User: The target is dihydrofolate reductase from Verrucomicrobiota, the enzyme that reduces dihydrofolate to tetrahydrofolate. Where does this 74-residue minibinder sit on it?

Target sequence: MKAIVAIAENRIIGYRGGIPWKLPEDLRFFREITWGTTVIMGRKTYDSIGHPLPGRLNVVLTRKRFKAAGDGVLCFSDLKAAVRLCKQAEKKGGREVFVVGGACIYQALLPFCSEILITHVKGYDSLEGDTFFPPFEKEFSTKAFIRENRQMRIIRYLRGACQR

Starting binder: DPVEVLFKFGSAFQRGEEFSDEELRRYLERFVEAGLAEEAIEFLEAQAREGDEELRRAAREYAAFFRRELARRQ

The two are predicted to dock like this:
């Protein structure tokens, strides 16, 4: 299980239910990385996207049931049941699992993640945020550079010490 | 893709679709072939603990059906 997220300085992922940046290259990267995978998210993130992510199997954590269109969405209120399904889907179907937000879902599921793909957004250093990605650097101490442009830098963070 | 079959079943179930015994047997056969029969039952058992009363009742019935059918295969 992996997490994928775009963060500004101080781990900001949102403000007043929105994201102030528009990053076409990050959206392309997100689509490329998550295509053909299972994605797990909270209800607010699902509603913000506005539709099931195409080419992906969608798992939505919500206490209130809703009827999603199509055959690619499962809803759970039990986090353990959702994680168990996603892990078996990965093991038996060969589909990777990505945690795609929001803040509560990242916090709850980060203990199950082996790595985080982080887009570090540039140019929002004075941004005030009310929604944050959990602290991760102590647990995910190994870094691998992926790509960079004028607006962003993407880094893969891996669990564990790279010490001997 | 075997996991797509499980999502197709689960999505239809969560929309409130009803399944005949024949439809349930066909899905279970596909789950057995994919090695996902236990996962399908666990999904239904989770639905039986949560959600609205109508879906919970259907989930219990379908989980029991799958368990009974699996027992016959042994």
């Amino acid at each position: 299980m992996k997490a994928i997220v775009a963060i500004a300085e101080n781990r900001i992922i949102g403000y007043r239910g929105g994201i102030p940046w528009k990053l076409p290259e990050d959206l392309r990267f997100f689509r490329e990385i998550t295509w053909g995978t299972t994605v797990i998210m909270g209800r607010k993130t699902y509603d913000s996207i506005g539709h099931p992510l195409p080419g992906r199997l969608n798992v939505v954590l919500t206490r209130k049931r809703f009827k999603a269109a199509g055959d690619g969405v499962l809803c759970f209120s039990d986090l353990k049941a959702a994680v168990r399904l996603c892990k078996q889907a990965e093991k038996k179907g060969g589909r990777e699992v990505f945690v795609v937000g929001g803040a509560c879902i990242y916090q709850a599921l980060l203990p199950f993640c082996s790595e985080i793909l982080i887009t570090h957004v540039k140019g929002y250093d004075s941004l005030e945020g009310d929604t944050f990605f959990p602290p991760f650097e102590k647990e995910f101490s190994t870094k691998a550079f992926i790509r960079e442009n004028r607006q962003m830098r993407i880094i893969r963070y891996l669990r564990g010490a790279c010490q001997r | 893709d075997p996991v797509e079959v499980l999502f197709k079943f689960g999505s239809a179930f969560q929309r409130g679709e009803e399944f005949s015994d024949e439809e349930l047997r066909r899905y279970l056969e596909r789950f057995v072939e994919a090695g996902l029969a236990e996962e399908a039952i666990e999904f239904l058992e989770a639905q039986a603990r949560e959600g609205d009363e109508e879906l919970r009742r259907a989930a219990r019935e379908y989980a029991a059906f799958f368990r009974r059918e699996l027992a016959r295969r042994q």

Expert: It covers exposed strands, a neighboring helix and the surrounding loops. The target offers a hydrophobic patch around Leu57, Leu74, Phe76 and Leu85, bordered by charged residues such as Arg65, Asp71, Lys92 and Arg95. The binder meets it mainly with helices 1 and 3. None of these binders has been made or assayed; all structures and outcomes are predictions. Each candidate is built on and compared with the template, meaning the best design so far.

User: What does p.Asp1Glu do?

Expert: It is predicted to be harmless, with no gain. At the binder's N-terminus, either acid forms a salt bridge with target Arg95, so the extra length seems unimportant. The template keeps Asp1.

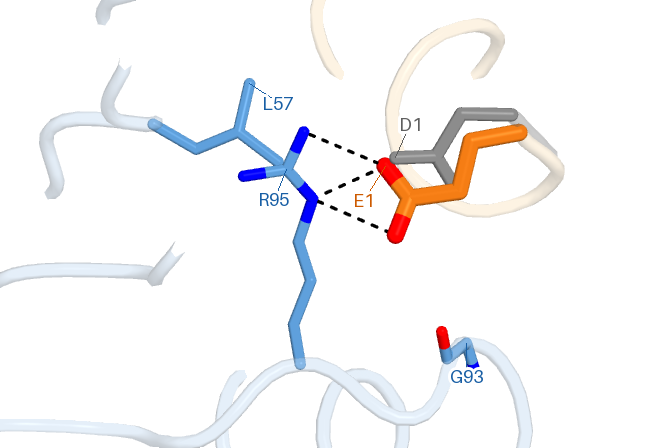
The p.Asp1Glu mutation, with the old side chain gray, the new one orange, and target Leu57, Gly93 and Arg95 blue. Here and below, any dashes link polar atoms that lie close in one sampled model; the discussion ignores those that don't recur across predictions.

User: What about p.Glu50Phe, in helix 3?

Expert: This candidate underperforms in silico. Glu50 hydrogen-bonds to target Ser77, whereas phenylalanine bonds to it through the backbone and rests against target Asp78. New polar contacts from binder Gln47 and Glu54 do not compensate. This polar loop probably suits glutamate better than an aromatic ring.

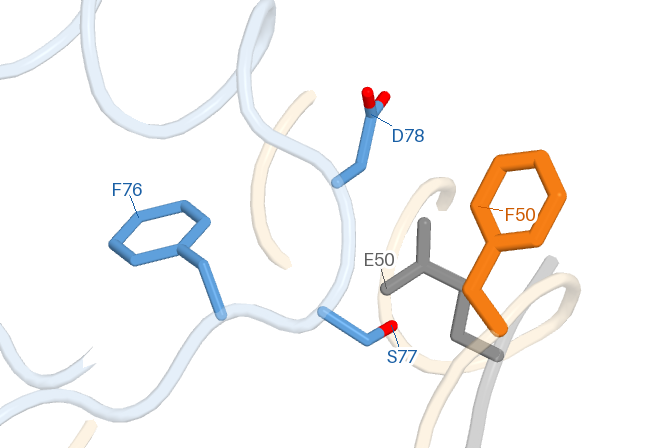
The p.Glu50Phe mutation beside target Phe76, Ser77 and Asp78.

User: And p.Leu6Lys together with p.Gln14Ala?

Expert: The pair is predicted to weaken binding greatly. In the template's helix 1, Leu6 lies against target Leu85, and Gln14 hydrogen-bonds to the backbone of target Cys75. The candidate cannot be placed reliably on the target, and this result alone cannot apportion the blame.

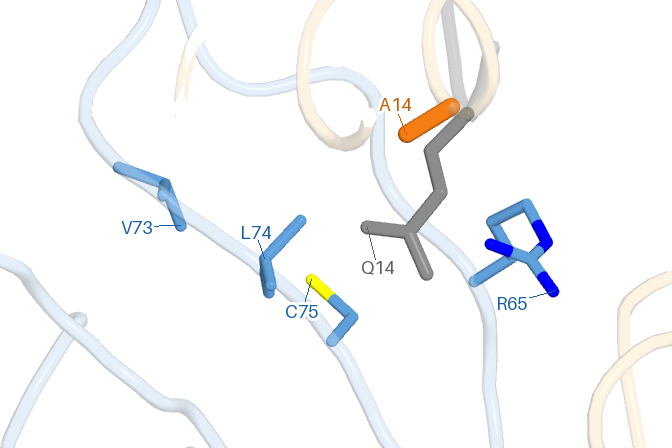
The p.Gln14Ala mutation, overlaid on the template's pose, near target Arg65, Val73, Leu74 and Cys75.

User: How does p.Gly51Asp fare?

Expert: It is computed to be neutral. This binder loop glycine only grazes target Arg65, and aspartate finds no lasting partner, so the added charge appears to go unused. The template is unchanged.

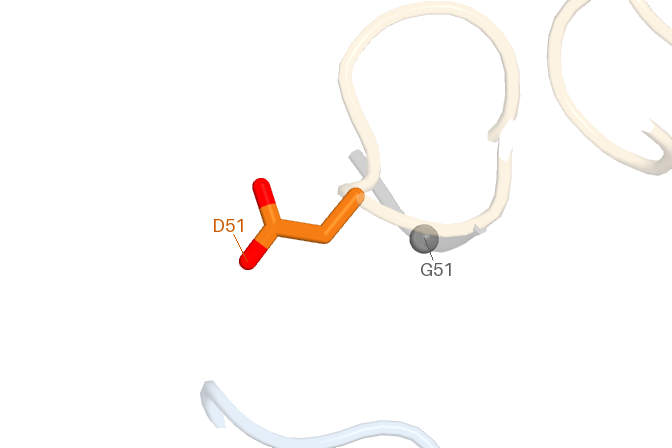
The p.Gly51Asp mutation, with the old binder overlaid on the new pose and no target residue near enough to draw.

User: What happens with p.Glu39His?

Expert: The mutation is computed to be unfavorable. Glu39, early in helix 3, rests against target Gln88. Histidine keeps that contact and reaches target Leu85, but binder Gly35 loses its backbone hydrogen bond to target Lys92, and binder Val3 leaves target Arg95. The ring may nudge the binder out of position.

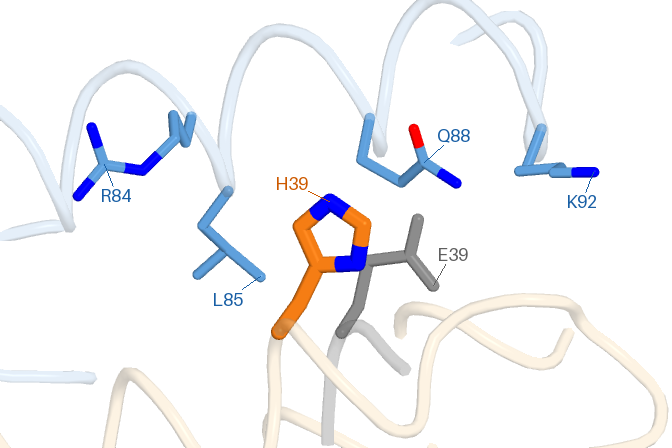
The p.Glu39His mutation among target Arg84, Leu85, Gln88 and Lys92.

User: What is the effect of p.Phe7Ser?

Expert: It is predicted to be very harmful. From helix 1, Phe7 spreads across target Leu57, Val59, Gly72, Val73, Leu74 and Leu85. Serine reaches only Gly72, hydrogen-bonding to its backbone, and the binder's salt bridges to target Arg95 disappear. Despite some new packing elsewhere, a small polar group apparently cannot replace this hydrophobic anchor.

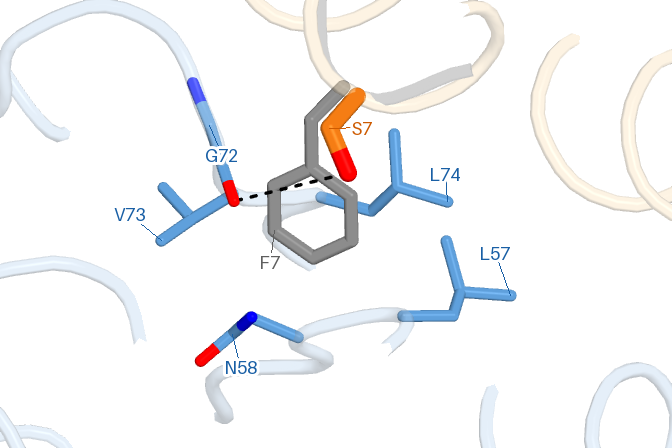
The p.Phe7Ser mutation, with the old binder overlaid on the new pose, near target Leu57, Gly72, Val73 and Leu74.

User: And p.Gly10Tyr, one turn along?

Expert: It underperforms badly in silico. Gly10 scarcely meets target Leu74, while tyrosine presses on both Leu74 and Leu85. However, binder Val3, Leu6 and Gln14 all lose packing contacts, suggesting that the bulky ring keeps helix 1 from lying close.

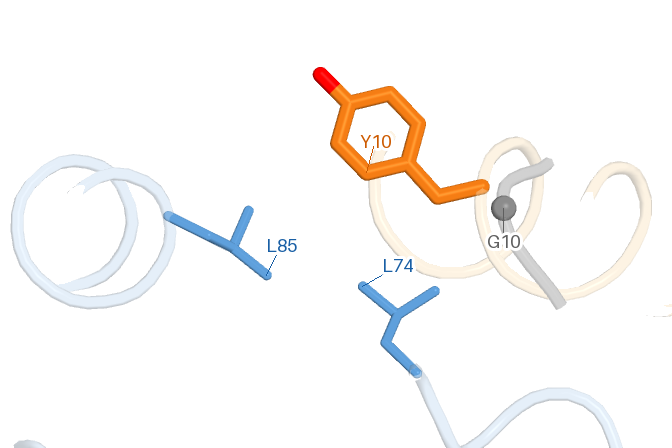
The p.Gly10Tyr mutation against target Leu74 and Leu85.

User: How about p.Gln14Glu?

Expert: This is predicted to weaken binding sharply, and no dependable bound structure emerges. Glutamine's amide can donate a hydrogen bond to the backbone of target Cys75. Glutamate has a similar shape but cannot donate, and probably puts a negative charge beside a carbonyl oxygen.

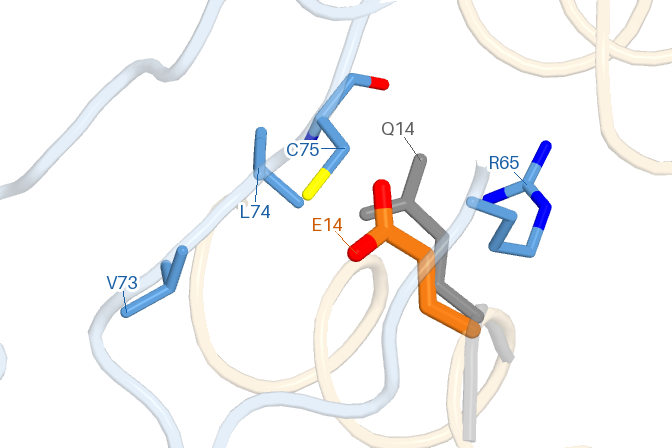
The p.Gln14Glu mutation, overlaid on the template's pose, beside target Arg65, Val73, Leu74 and Cys75.

User: And p.Gln14Ser at the same position?

Expert: Serine is computed to be unfavorable, though less so than glutamate. It gives up the bond and packing with target Cys75 and only brushes target Phe66, presumably being too short. Binder Gln47 now bonds to the Cys75 backbone, which may soften the loss.

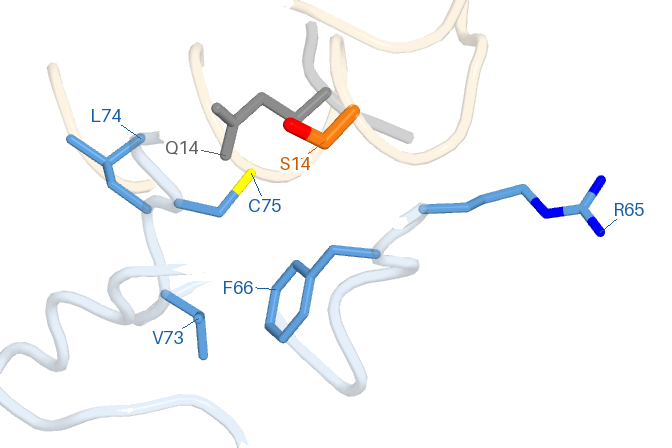
The p.Gln14Ser mutation near target Arg65, Phe66, Leu74 and Cys75.

User: What does p.Leu6Gly do?

Expert: It is predicted to be severely harmful. The side chain that meets target Leu85 is gone, and the binder's placement becomes uncertain. Lost hydrophobic packing and glycine's tendency to destabilize helices could both contribute.

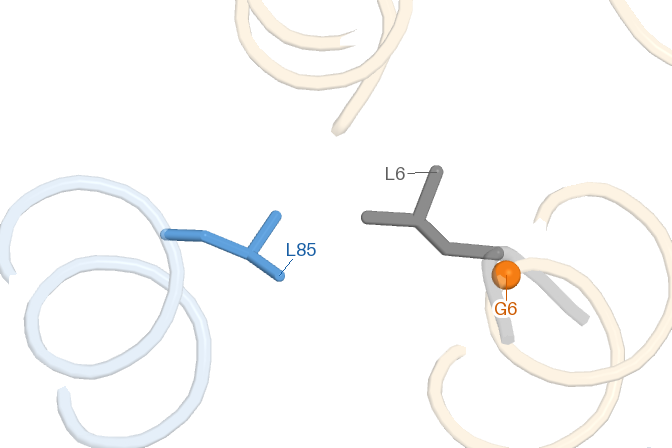
The p.Leu6Gly mutation, overlaid on the template's pose, beside target Leu85.

User: What about p.Ser11Lys?

Expert: Lysine here is computed to be highly unfavorable. Ser11, in helix 1, hydrogen-bonds to the backbone of target Asp71 and Val73, while the candidate has no trustworthy docked arrangement. Although Asp71 is acidic, a long lysine probably cannot fit so close to the target's backbone.

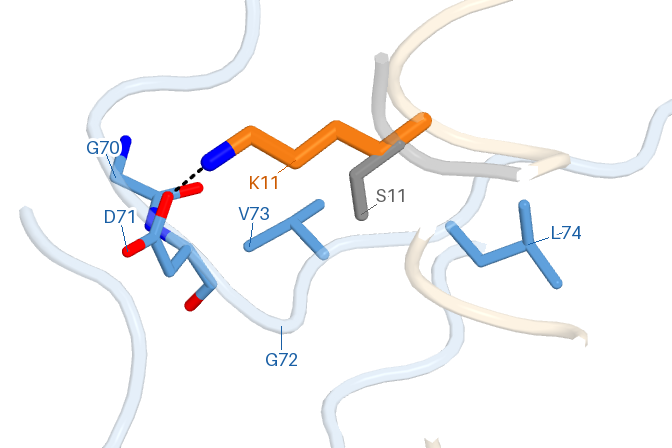
The p.Ser11Lys mutation alongside target Gly70 through Leu74.

User: How does p.Glu39Pro compare?

Expert: It outperforms the template in silico. Proline rests against target Gln88 just as glutamate does, so the contacts do not explain the gain. Its rigid ring may help set the first turn of helix 3. This candidate becomes the template.

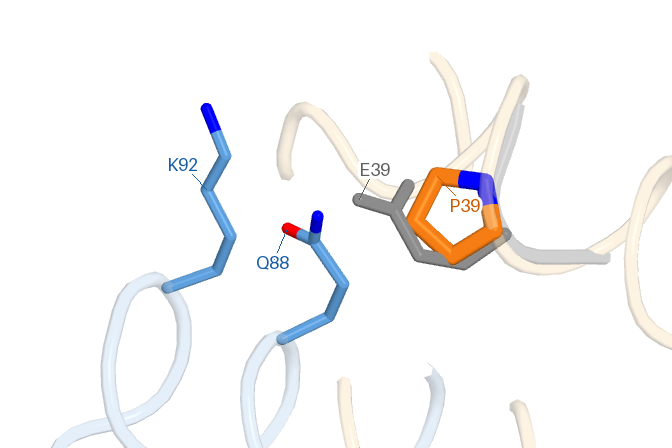
The p.Glu39Pro mutation beside target Gln88 and Lys92.

User: What happens with p.Leu55Glu, in helix 4?

Expert: The mutation is predicted to strengthen binding. Leucine simply leans on target Arg65, whereas glutamate forms a salt bridge with it, and binder Glu50 gains packing against target Phe76. Matching the arginine's charge is the likely benefit. Glu55 joins Pro39 in the template.

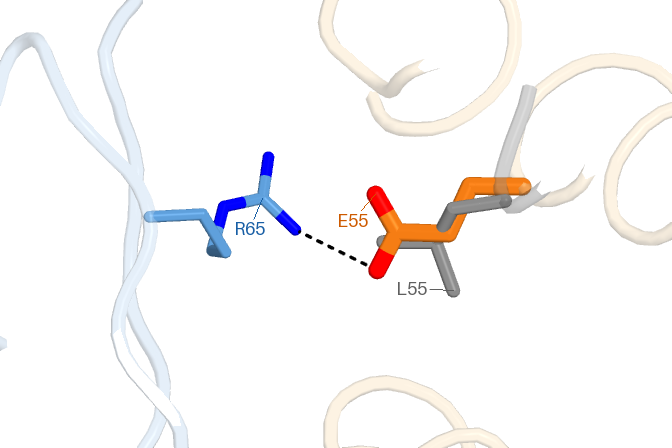
The p.Leu55Glu mutation next to target Arg65.

User: And p.Glu4Ala?

Expert: It is predicted to be harmless, but no improvement. Glu4, in helix 1, touches target Leu57 and pairs with target Arg95; alanine only skims Leu57. That salt bridge seems dispensable, perhaps because binder Asp1 also pairs with Arg95. The template retains Glu4.

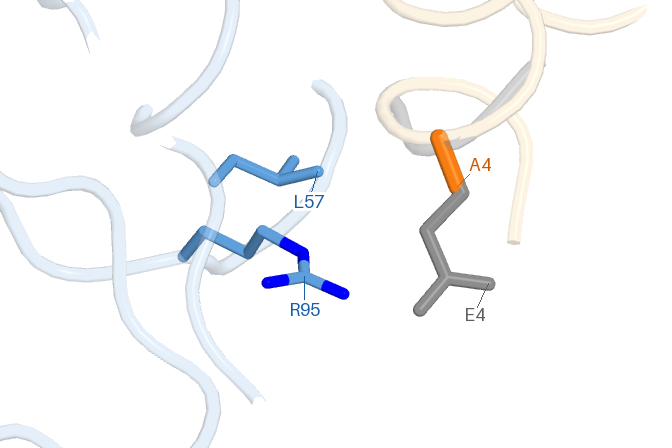
The p.Glu4Ala mutation near target Leu57 and Arg95.

User: What about p.Asp1Leu with p.Glu42Asn?

Expert: Together they are predicted to weaken binding. Leu1 trades the salt bridge to target Arg95 for simple packing, and Asn42 in helix 3 hardly reaches target Arg84, which Glu42 lies against. Each removes an acid near an arginine, so either or both could be responsible.

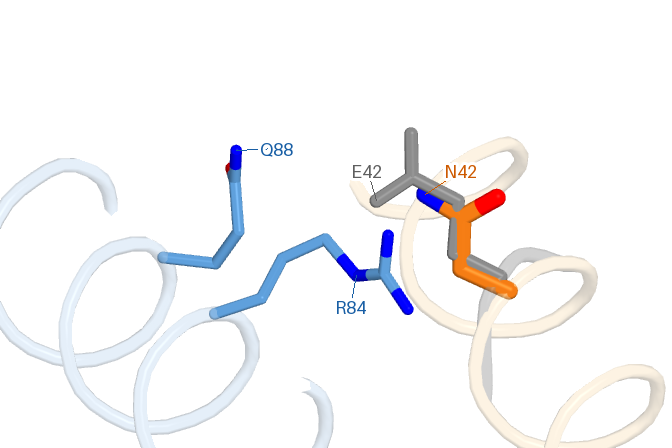
The p.Glu42Asn mutation beside target Arg84 and Gln88.

User: How do p.Leu36Phe and p.Ala46Ile fare together?

Expert: This helix 3 pair is predicted to be helpful. Leu36 touches target Lys92, while phenylalanine also covers Ala89 and Gly93. Ala46 is only just within reach of target Ala81, while isoleucine nestles against Phe76, Ala81 and Leu85. Binder Glu38 and Pro39 also engage target Lys92, although helix 1 sheds some contacts, including that of Phe7 with target Leu85. Fuller hydrophobic packing plausibly explains the gain, though this candidate cannot separate the two contributions. Both mutations enter the template.

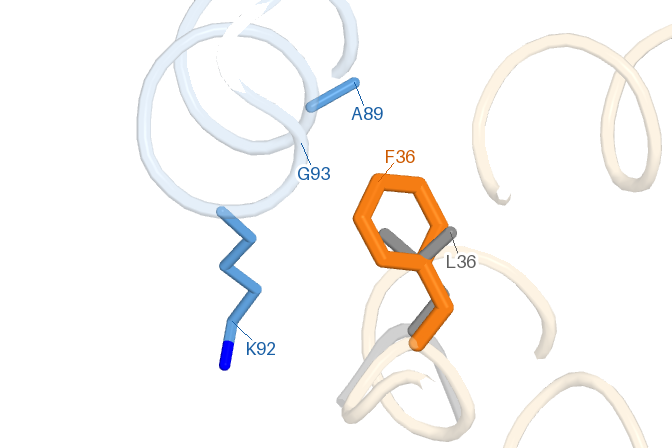
The p.Leu36Phe mutation against target Ala89, Lys92 and Gly93.

User: What does p.Phe36Val do from there?

Expert: Valine underperforms in silico. It loses the ring's contacts with target Ala89 and Gly93 and only grazes Lys92, which binder Pro39 also leaves. With Ile46 still present, this suggests that the ring's reach matters in its own right. Phe36 stays.

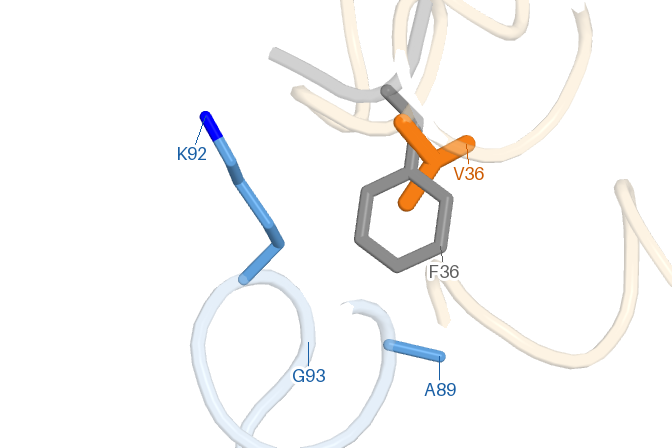
The p.Phe36Val mutation near target Ala89, Lys92 and Gly93.

User: And p.Pro39Lys?

Expert: It is computed to be strongly unfavorable. Lysine keeps proline's contact with target Gln88 but not with Lys92. Binder Glu38 loses its salt bridge to that same Lys92, and binder Ile46 parts from target Leu85. Charge repulsion and the loss of proline's rigidity may both unsettle helix 3.

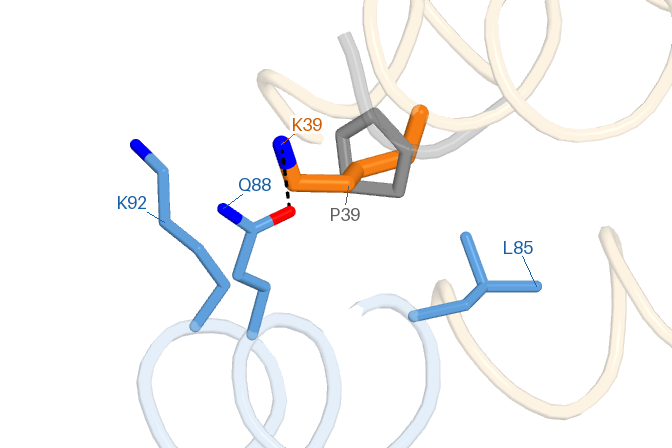
The p.Pro39Lys mutation among target Leu85, Gln88 and Lys92.

User: What about p.Gly35Asp with p.Ile41Val?

Expert: The combination is computed to be neutral. In the loop before helix 3, Asp35 turns a glancing contact with target Lys92 into a salt bridge, but binder Phe36 loses touch with target Gly93. Binder position 41 has no persistent target contact with either side chain. Gains and losses may cancel, and neither mutation is kept.

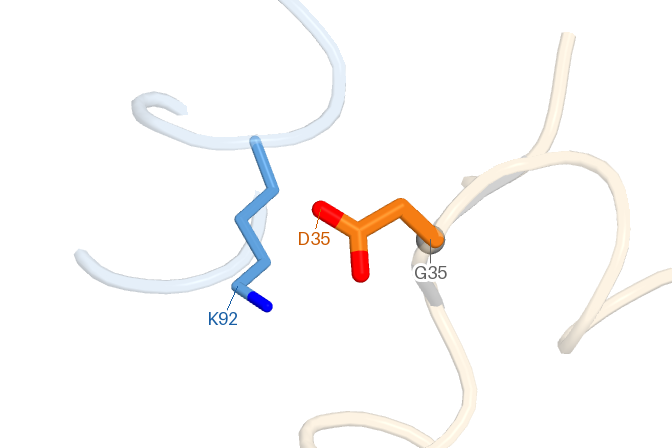
The p.Gly35Asp mutation beside target Lys92.

User: Which design is best overall?

Expert: The one carrying p.Leu36Phe, p.Glu39Pro, p.Ala46Ile and p.Leu55Glu. It far outperforms the starting binder in silico, and its interface is predicted with confidence.

Its sequence is: DPVEVLFKFGSAFQRGEEFSDEELRRYLERFVEAGFAEPAIEFLEIQAREGDEEERRAAREYAAFFRRELARRQ

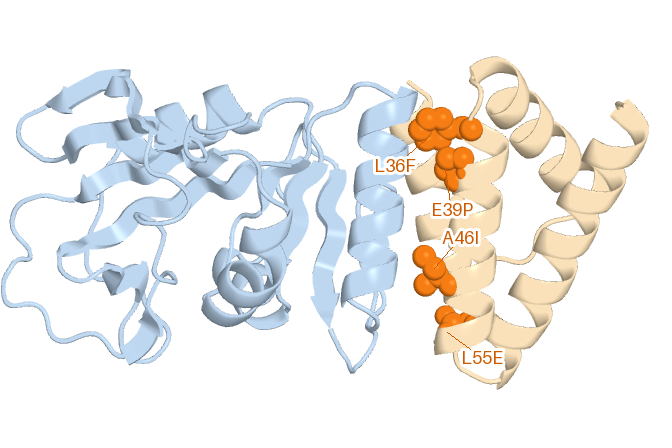
The whole final complex, with the target pale blue, the binder pale orange, and side chains that differ from the start as orange spheres.

User: What does this target want from a binder?

Expert: The predictions favor a helix lying close along the target's strands. On the binder, that means a large hydrophobic anchor at Phe7, leucine at position 6, minimal bulk at Gly10, and the small Ser11 and longer, neutral Gln14 hydrogen-bonding to the target's backbone.

In helix 3, they favor an aromatic Phe36 against the target's helix, paired with a hydrophobic Ile46, and a rigid Pro39. Binder Phe43 also covers the hydrophobic patch, though no candidate varies it. Around the rim they favor acids, notably binder Glu55 facing target Arg65 and binder Glu50 beside target Ser77, although not every salt bridge brings a computed benefit.

They argue against shrinking binder positions 6, 7 or 36, crowding 10 or 11, shortening or charging Gln14, putting histidine or lysine at 39, and placing phenylalanine at 50. In these models, a new contact is worth little if it displaces the ones that seat the helices.